# Fitting a minibinder to a Nocardia LppA lipoprotein

A phenylalanine sits in a loop of our target, an LppA family lipoprotein from Nocardia, with a lysine right next door. The strands beside it mix greasy side chains with charges of both signs. Facing this patchwork is a helical minibinder of 63 residues.

Target sequence: MTRPRIGTATAHLMTAALLPMLLLTGCGETMLDGPQTYSPAEVRQAAENMRTWPSLETTEQQVTTAIQQIADSASAINPTLQWQWRRDRNSSGTCSGAYEDTDGWYVTTQLLVSDTPIPDTDWPQILQSATQIARSFGMDQVGVLIDRPGHHDVSFGSPDGNTLRFATFKTAVLDATTGCRYKQADLDKPHE

Starting binder sequence: MTEEEELEKEFEEYWKKLQEASKKLNLPPPSKEDRESLLNRMKIYPDSPEYFEELIKAFLKKN

Structure prediction before any mutation:
Amino acid sequence: MTRPRIGTATAHLMTAALLPMLLLTGCGETMLDGPQTYSPAEVRQAAENMRTWPSLETTEQQVTTAIQQIADSASAINPTLQWQWRRDRNSSGTCSGAYEDTDGWYVTTQLLVSDTPIPDTDWPQILQSATQIARSFGMDQVGVLIDRPGHHDVSFGSPDGNTLRFATFKTAVLDATTGCRYKQADLDKPHE
Amino acid sequence: MTEEEELEKEFEEYWKKLQEASKKLNLPPPSKEDRESLLNRMKIYPDSPEYFEELIKAFLKKN
């Protein structure tokens, strides 16, 4: 039985509540685009996926290594780019989507920052290198958010939820967020 | 109020604008991952509201 999301639009229910009663059977795709509920089977599949994936700790190490390799490659192309880690690492025990109801965690890395931005003349070569490095870590899904002179912002994503972000504007910046993962200690426990 | 608290308060205003714009455009609501990504980018360039406005526009255009 499909759970309709009509109740989450209470404002229209309060004023036009009598009208939506005729639509209790119909949840448009738009109404399903709000807060989503996942079946117990979808949550179990998410949990099973995470048992086949590396631990949170290993995944964090992998994306941190990718960040460092991209930064090193950029510096090899333009030696004026010098990188320093900034801000704090953050972790959360509340994942998104079907993973929200699992015991999974994700980590957002510190920022790796170059106070010297990447010039447009170097950006295409540096981006090509970053793309190949990200792909070698399984992040083969490329999203371009901003691409104009002096201002570039791209993301690399993996099917299992890792995201690496690479931007240049007033500074150049790399960071990453892991997909949802079990902590190593949780993977070491019996599943039942 | 600390500078971090002021930045986070300013971010909440942009976040509300993004949520309202997404609703008006009949787009999926932005995810928790989108929120964290945008907040992290705002923290990188805290004195550049033009950068953040451009990020919001690019986000809406991509969706």
């Amino acid at each position: 039985m499909t759970r309709p999301r009509i109740g989450t639009a209470t404002a229209h229910l309060m004023t036009a509540a009598l009208l939506p009663m005729l639509l209790l059977t119909g949840c448009g795709e738009t109404m399903l685009d709000g807060p989503q509920t996942y079946s117990p089977a979808e949550v179990r599949q998410a949990a099973e996926n995470m048992r086949t994936w590396p631990s949170l700790e290993t995944t964090e190490q992998q994306v941190t290594t990718a960040i460092q390799q991209i930064a090193d490659s950029a510096s090899a192309i333009n030696p004026t780019l010098q990188w320093q880690w900034r801000r704090d690492r953050n972790s959360s025990g509340t994942c998104s989507g079907a993973y929200e109801d699992t015991d999974g965690w994700y980590v957002t890395t510190q920022l790796l920052v170059s106070d010297t931005p990447i010039p447009d003349t170097d950006w295409p070569q540096i981006l090509q290198s970053a793309t190949q490095i990200a792909r070698s870590f399984g992040m083969d899904q490329v999203g371009v958010l901003i691409d104009r002179p002096g201002h570039h912002d791209v993301s690399f994503g993996s099917p299992d939820g890792n995201t690496l972000r690479f931007a240049t504007f007033k500074t150049a910046v790399l960071d990453a967020t892991t997909g949802c993962r079990y902590k190593q200690a949780d993977l070491d426990k019996p599943h039942e | 109020m600390t500078e971090e608290e002021e930045l986070e308060k300013e971010f909440e205003e942009y976040w509300k604008k993004l949520q309202e714009a997404s609703k008006k455009l009949n787009l999926p609501p932005p995810s928790k991952e989108d929120r964290e990504s945008l907040l992290n980018r705002m923290k990188i360039y805290p004195d550049s509201p033009e950068y953040f406005e451009e990020l919001i526009k690019a986000f809406l255009k991509k969706n």

Every structure here is modelled, and every gain, loss or tie is a computational estimate, not a measurement. Each variant makes its substitutions in the binder and is compared with the running best, initially the starting design.

## 1. Glu36→Lys and Tyr45→Asp

Q: Binder Glu36 hydrogen-bonds to target Tyr106. Binder Tyr45 rests against the target's Phe169, Thr171 and Val173 and hydrogen-bonds to the Thr171 backbone. Would you expect Glu36→Lys with Tyr45→Asp to help engagement?

A: No, the pair is predicted to hinder it, and no reliable binding position emerges. Aspartate probably cannot cover the surface the ring does, though the charge reversal may also contribute.

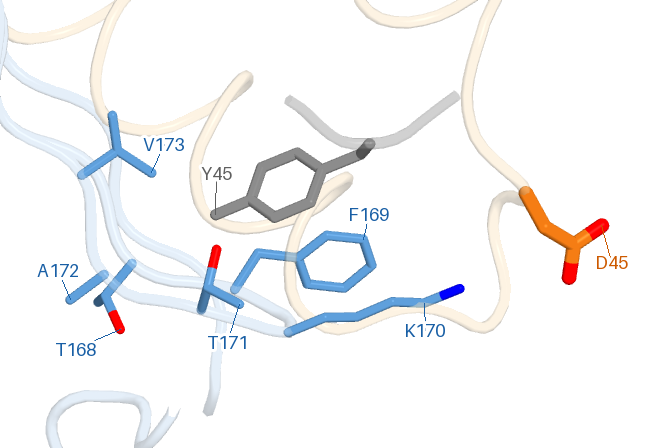
Tyr45→Asp laid onto the earlier pose near Phe169, Thr171 and Val173, with the old side chain gray, the new one orange and target residues blue. The close-ups each come from a single predicted structure, whose polar contacts are dashed; the text goes by what most predictions agree on, which may be fewer bonds.

## 2. Arg41→Thr and Leu55→Ile

Q: Binder Arg41 forms a salt bridge with target Asp153 and lies against target Arg165 despite their like charges. Binder Leu55 has no lasting contact. Would Arg41→Thr with Leu55→Ile be preferred over the running best?

A: No, the reference is predicted to bind better. The variant's placement is uncertain, plausibly because threonine has neither the reach nor the charge to pair with Asp153.

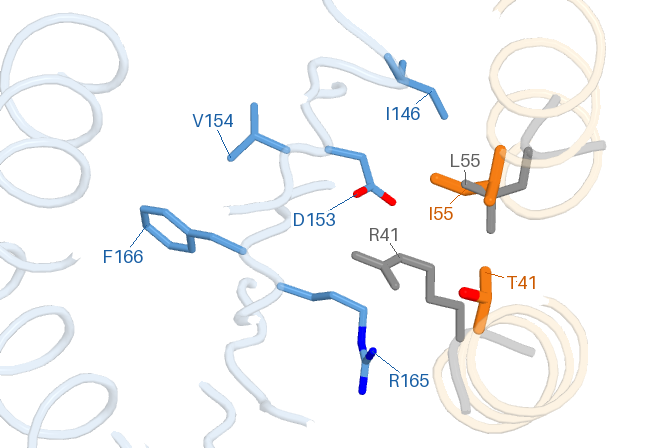
Arg41→Thr and Leu55→Ile laid onto the earlier pose near target Ile146, Asp153 and Arg165.

## 3. Leu25→Phe and Tyr51→Phe

Q: Binder Leu25 makes no regular target contact. Binder Tyr51 leans on the target's Ile146 and His151 and hydrogen-bonds to its Asp153. Should Leu25→Phe with Tyr51→Phe go into affinity maturation?

A: No; it seems to undermine predicted binding and leaves the docking unresolved. Removing the hydroxyl could matter, but so could extra bulk in the first helix.

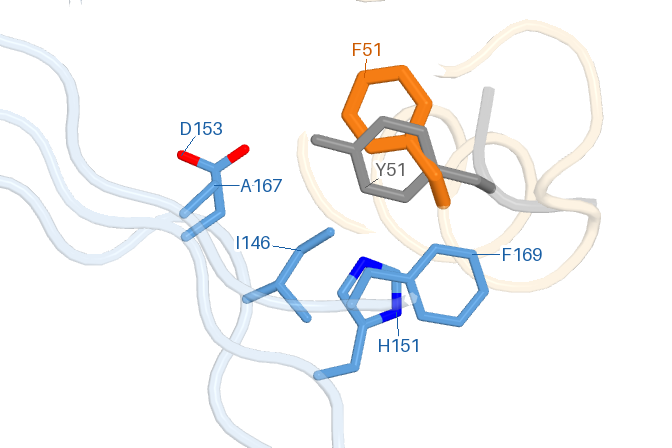
Tyr51→Phe laid onto the earlier pose near target Ile146, His151 and Asp153.

## 4. Pro28→Gln and Glu50→Arg

Q: Binder Pro28, in a loop, grazes target Asp33, while binder Glu50 forms a salt bridge with target Lys170. Would you expect Pro28→Gln with Glu50→Arg to help?

A: No, modelled engagement should suffer, and no dependable pose is found. Arginine may repel Lys170, and losing proline may loosen the binder's loop.

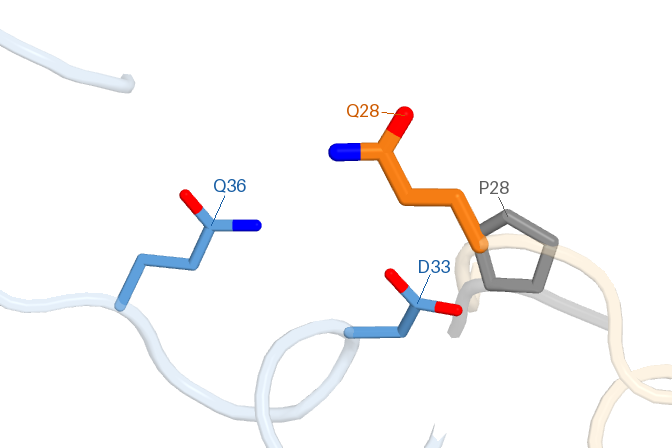
Pro28→Gln laid onto the earlier pose near target Asp33 and Gln36.

## 5. Glu50→Arg and Ala58→Leu

Q: Binder Glu50 pairs with target Lys170, and binder Ala58 just brushes target Leu145. Would Glu50→Arg with Ala58→Leu be preferred?

A: No, the running best wins on predicted binding, and the variant has no clear placement. Two setbacks sharing Arg50 suggest that positive charge is unwelcome near Lys170, although neither tests it alone.

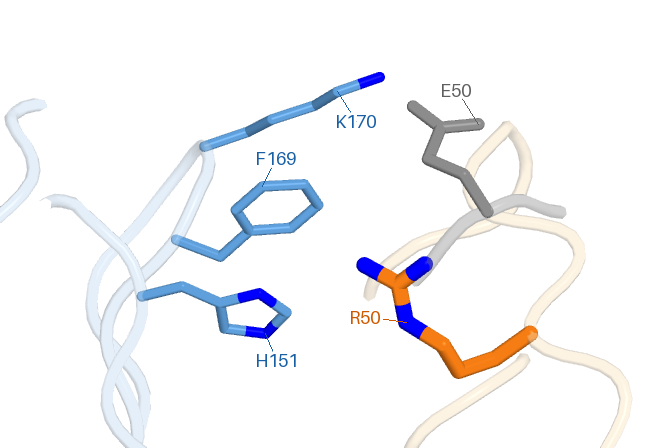
Glu50→Arg laid onto the earlier pose near target His151, Phe169 and Lys170.

## 6. Glu36→Asp and Glu50→Trp

Q: Binder Glu36 reaches target Tyr106, and binder Glu50 reaches target Lys170. Should Glu36→Asp with Glu50→Trp go into the maturation round?

A: No; computed binding weakens, and the complex is poorly defined. Tryptophan may be an awkward neighbour for the lysine, and it removes an acid from that area. The shorter Asp36 could share the blame.

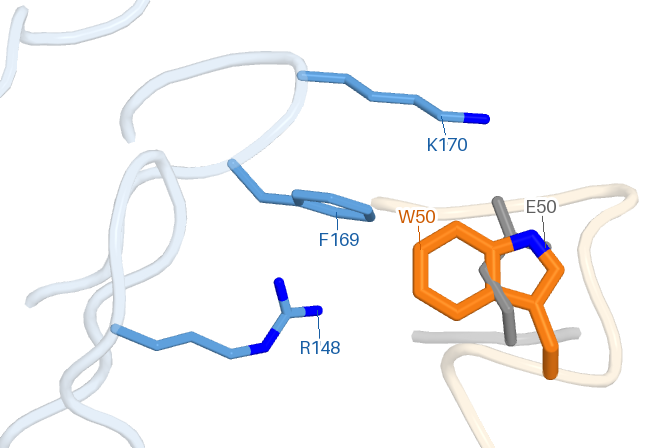
Glu50→Trp laid onto the earlier pose near target Arg148, Phe169 and Lys170.

## 7. Lys32→Glu and Ile44→Val

Q: Binder Lys32 skims target Thr94, and binder Ile44 sits against target Val173. Would you expect Lys32→Glu with Ile44→Val to improve engagement?

A: No, predicted engagement seems unaffected, so the starting design stays. Glu32 grazes target Ser96, and Val44 nestles against target Leu111 and Val173. The pose shifts, adding a backbone hydrogen bond between binder Lys43 and target Arg87 but breaking binder Glu50's bridge to target Lys170. These changes may roughly cancel.

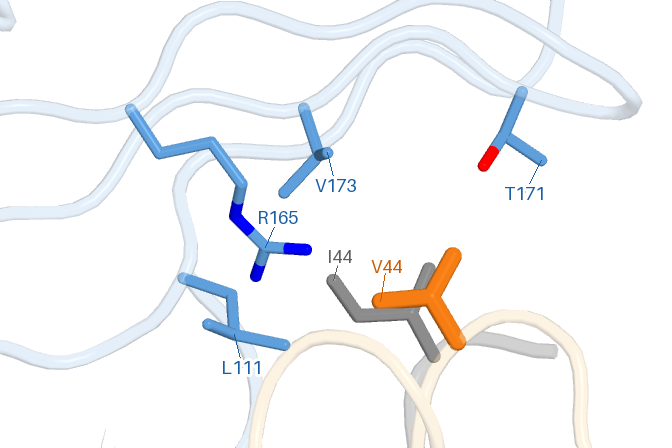
Ile44→Val near target Leu111, Arg165 and Val173.

## 8. Gln19→Glu and Ser48→Asp

Q: Binder Gln19 has no persistent target contact, while binder Ser48, in a loop, hydrogen-bonds to target Lys170. Would Gln19→Glu with Ser48→Asp be preferred over the running best?

A: Yes, it is predicted to bind far better, and both substitutions carry forward. Asp48 forms a salt bridge with Lys170, while Glu19 still makes no regular contact. The binder shifts, bringing its Ala58 against target Ile146 and its Phe59 against target Leu145.

The new charge pair and greasy contacts are likely contributors, though neither substitution is tested alone. Binder Glu50 loses its bridge to Lys170 and binder Tyr51 its bond to target Asp153, so neither link appears essential in this pose.

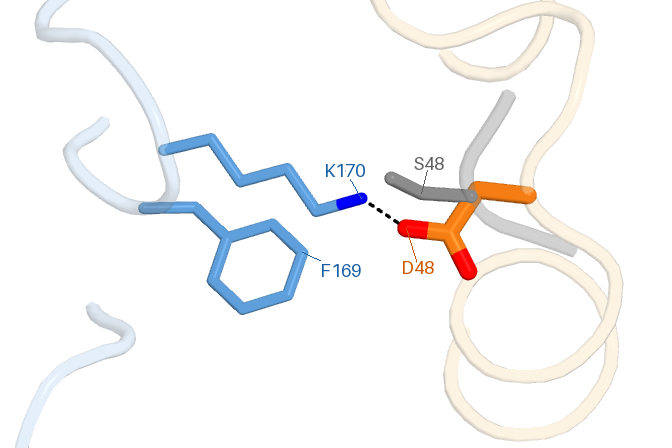
Ser48→Asp near target Phe169 and Lys170.

## 9. Leu39→Tyr and Ile44→Thr

Q: Binder Leu39 has no steady partner on the target, and binder Ile44 rests on target Val173. Should Leu39→Tyr with Ile44→Thr go into affinity maturation?

A: Yes; it seems to boost predicted binding, and both join the running best. Thr44 hydrogen-bonds to target Arg165, while Tyr39 finds no lasting partner. Binder Arg41 gains a hydrogen bond to target Ser155, and binder Glu36 loses its bond to target Tyr106. Threonine resembles the tolerated valine in shape but adds a hydroxyl, which may explain the gain, though Tyr39 could help indirectly.

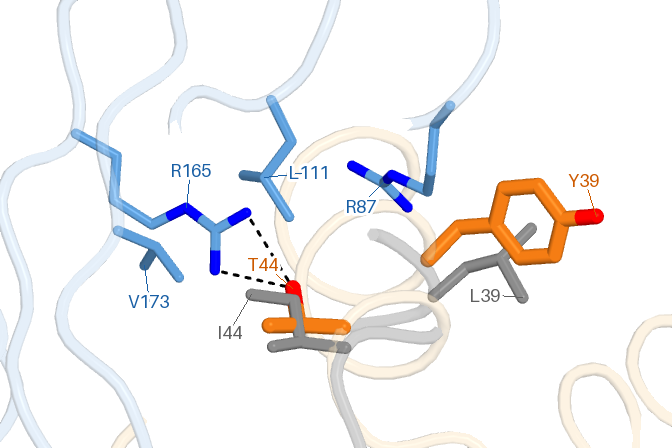
Ile44→Thr and Leu39→Tyr with target Arg87, Leu111, Arg165 and Val173.

## 10. Asn40→Asp and Glu54→Arg

Q: Binder Asn40 lightly touches the target's Thr108, Arg165 and Thr177. Binder Glu54 lies against target Ile146, bridges to its Arg148 and hydrogen-bonds to its His151. Would you expect Asn40→Asp with Glu54→Arg to help?

A: No, the pair is predicted to hinder engagement badly, leaving no trustworthy pose. The likelier culprit is Arg54, which would replace attraction to Arg148 with repulsion.

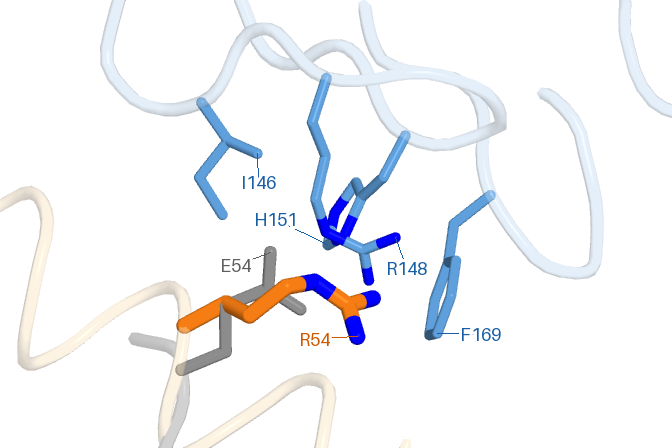
Glu54→Arg laid onto the earlier pose near target Ile146, Arg148 and His151.

## 11. Arg41→Trp and Phe59→Leu

Q: Binder Arg41 now bonds to the target's Asp153 and Ser155 and lies along its Leu145 and Arg165. Binder Phe59 also meets Leu145. Would Arg41→Trp with Phe59→Leu be preferred?

A: No, the reference is expected to bind far better, and the variant's docking is uncertain. Tryptophan cannot supply the salt bridge, and leucine may cover Leu145 less well.

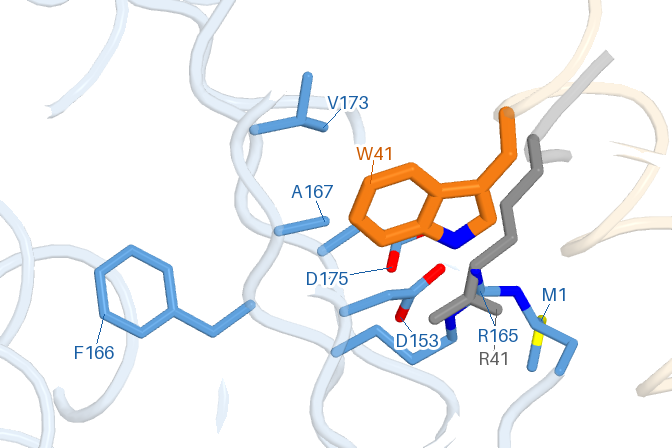
Arg41→Trp near target Asp153, Arg165 and Val173.

## 12. Tyr51→Lys and Glu54→Ile

Q: Binder Tyr51 now sits against target His151 and Phe169, and binder Glu54 engages target Ile146, Arg148 and His151. Should Tyr51→Lys with Glu54→Ile go into the maturation round?

A: No; predicted binding falls sharply, and the binder adopts a different pose. Lys51 holds no steady contact, while Ile54 meets target Leu145 and Ile146. That greasy contact apparently cannot make up for losing both the ring and the acid.

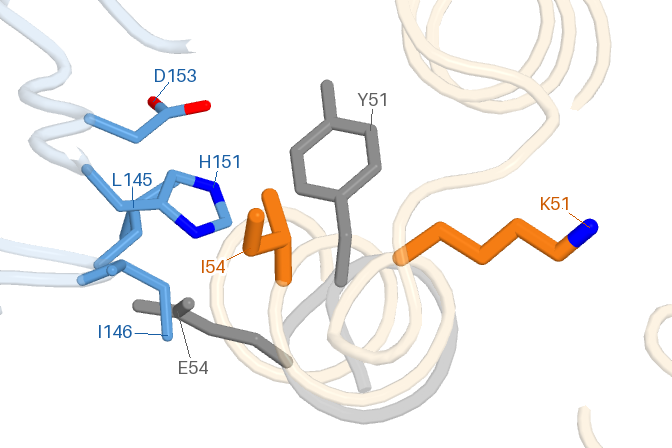
Glu54→Ile and Tyr51→Lys near target Leu145, Ile146 and His151, with the old binder laid onto the new pose.

## 13. Asp34→Ser and Asp48→Tyr

Q: Binder Asp34 makes no consistent target contact, and binder Asp48 pairs with target Lys170. Would you expect Asp34→Ser with Asp48→Tyr to aid engagement?

A: No, modelled engagement should be much poorer, and no convincing placement appears. Tyrosine gives up the salt bridge and adds bulk, which fits the idea that this spot favors a small acid. An indirect effect of Ser34 remains possible.

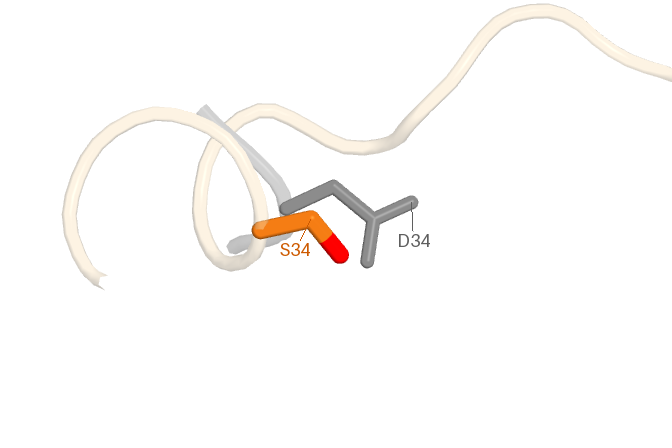
Asp34→Ser laid onto the earlier pose, with no target residue close enough to draw.

## 14. Glu33→Asp and Leu55→Asn

Q: Binder Glu33 hydrogen-bonds to target Ser96, and binder Leu55 now brushes target Leu145 and Ile146. Would Glu33→Asp with Leu55→Asn be preferred?

A: No, the running best is predicted to bind much better. Asp33 keeps the hydrogen bond and Asn55 still grazes Leu145, but the pose shifts and binder Arg41 loses its bond to target Ser155. These modest contact changes do not readily explain so large a drop.

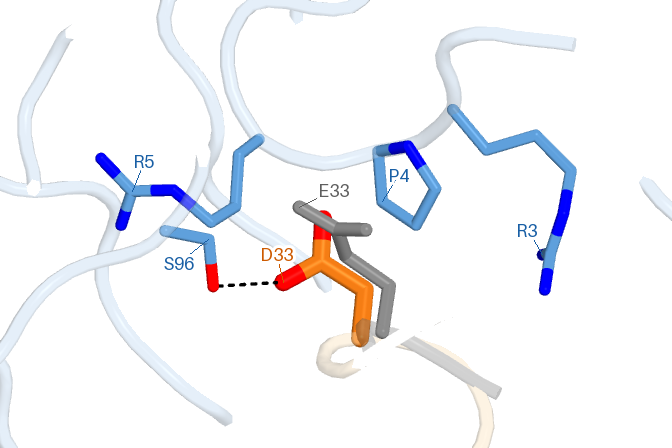
Glu33→Asp with target Ser96, Arg3, Pro4 and Arg5.

## 15. Glu33→Tyr and Arg41→Phe

Q: Binder Glu33 bonds to target Ser96, and binder Arg41 to target Asp153 and Ser155. Should Glu33→Tyr with Arg41→Phe go into affinity maturation?

A: No; it seems to undermine computed binding severely, and the pose becomes unreliable. Phenylalanine can form neither of arginine's polar links, a plausible cause, though Tyr33 may add to the damage.

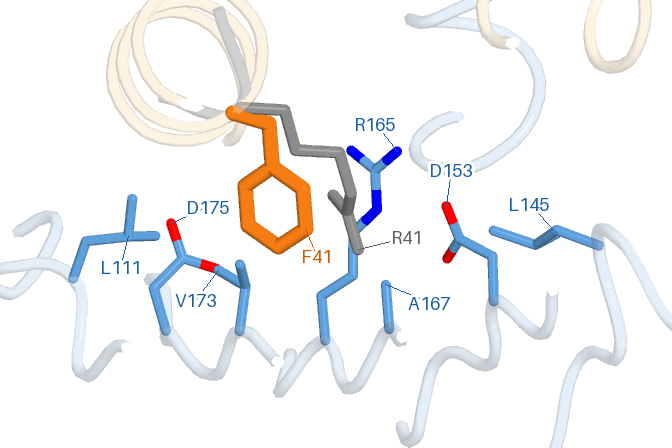
Arg41→Phe near target Leu145, Asp153 and Arg165.

## 16. Arg41→Tyr and Tyr45→Gln

Q: Binder Arg41 ties into target Asp153 and Ser155. Binder Tyr45 lies across the target's Phe169, Lys170 and Thr171, hydrogen-bonding to that threonine. Would you expect Arg41→Tyr with Tyr45→Gln to help?

A: No, predicted engagement is far weaker, with no well-defined pose. Losing the charge at 41 and the ring at 45 probably weakens two footholds at once.

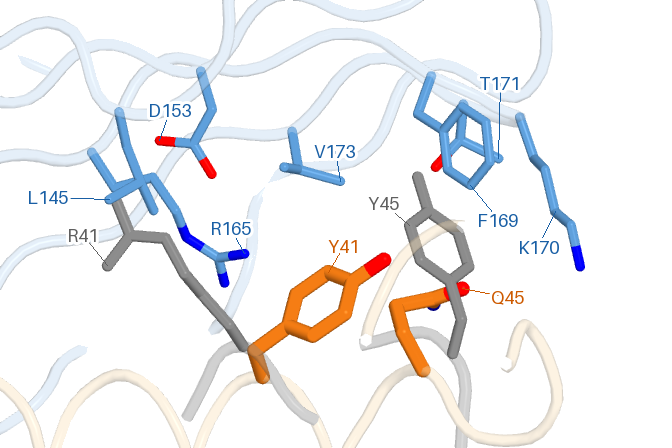
Arg41→Tyr and Tyr45→Gln laid onto the earlier pose near target Asp153, Arg165, Phe169 and Thr171.

## What this target wants

The overall best is variant 9, carrying Gln19→Glu, Leu39→Tyr, Ile44→Thr and Ser48→Asp. It is predicted to bind far better than the starting design, with a confidently modelled interface.

Final binder sequence: MTEEEELEKEFEEYWKKLEEASKKLNLPPPSKEDRESLYNRMKTYPDDPEYFEELIKAFLKKN

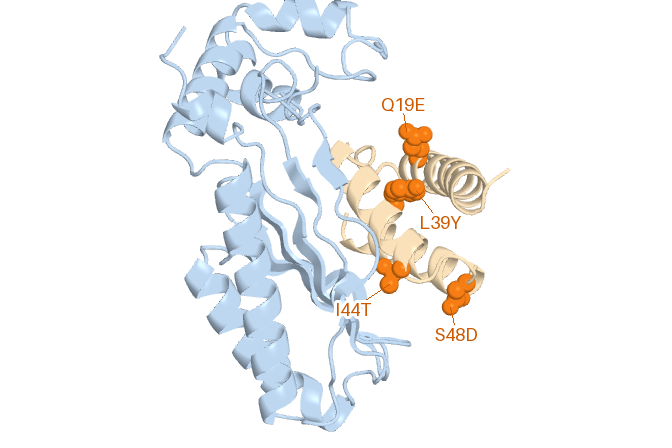
The final complex, with the target pale blue, the binder pale orange and side chains that differ from the start as orange spheres.

The predictions favor matching the target's charges one by one: binder Arg41 for target Asp153, a small acid at binder position 48 for target Lys170, and binder Glu54 for target Arg148. A small hydroxyl-bearing residue at binder position 44 suits target Arg165.

They also favor rings at binder positions 45 and 51, both against target Phe169, and nonpolar residues at 58 and 59 over the target's Leu145 and Ile146 patch. At the edge, binder Lys32 and Glu33 meet target Ser96.

Because substitutions always come in pairs, each preference is an inference. With that caution, the predictions argue against replacing binder Arg41 with threonine or an aromatic, trading either interface tyrosine for a non-aromatic polar residue, and placing positive charge opposite target Lys170 or Arg148.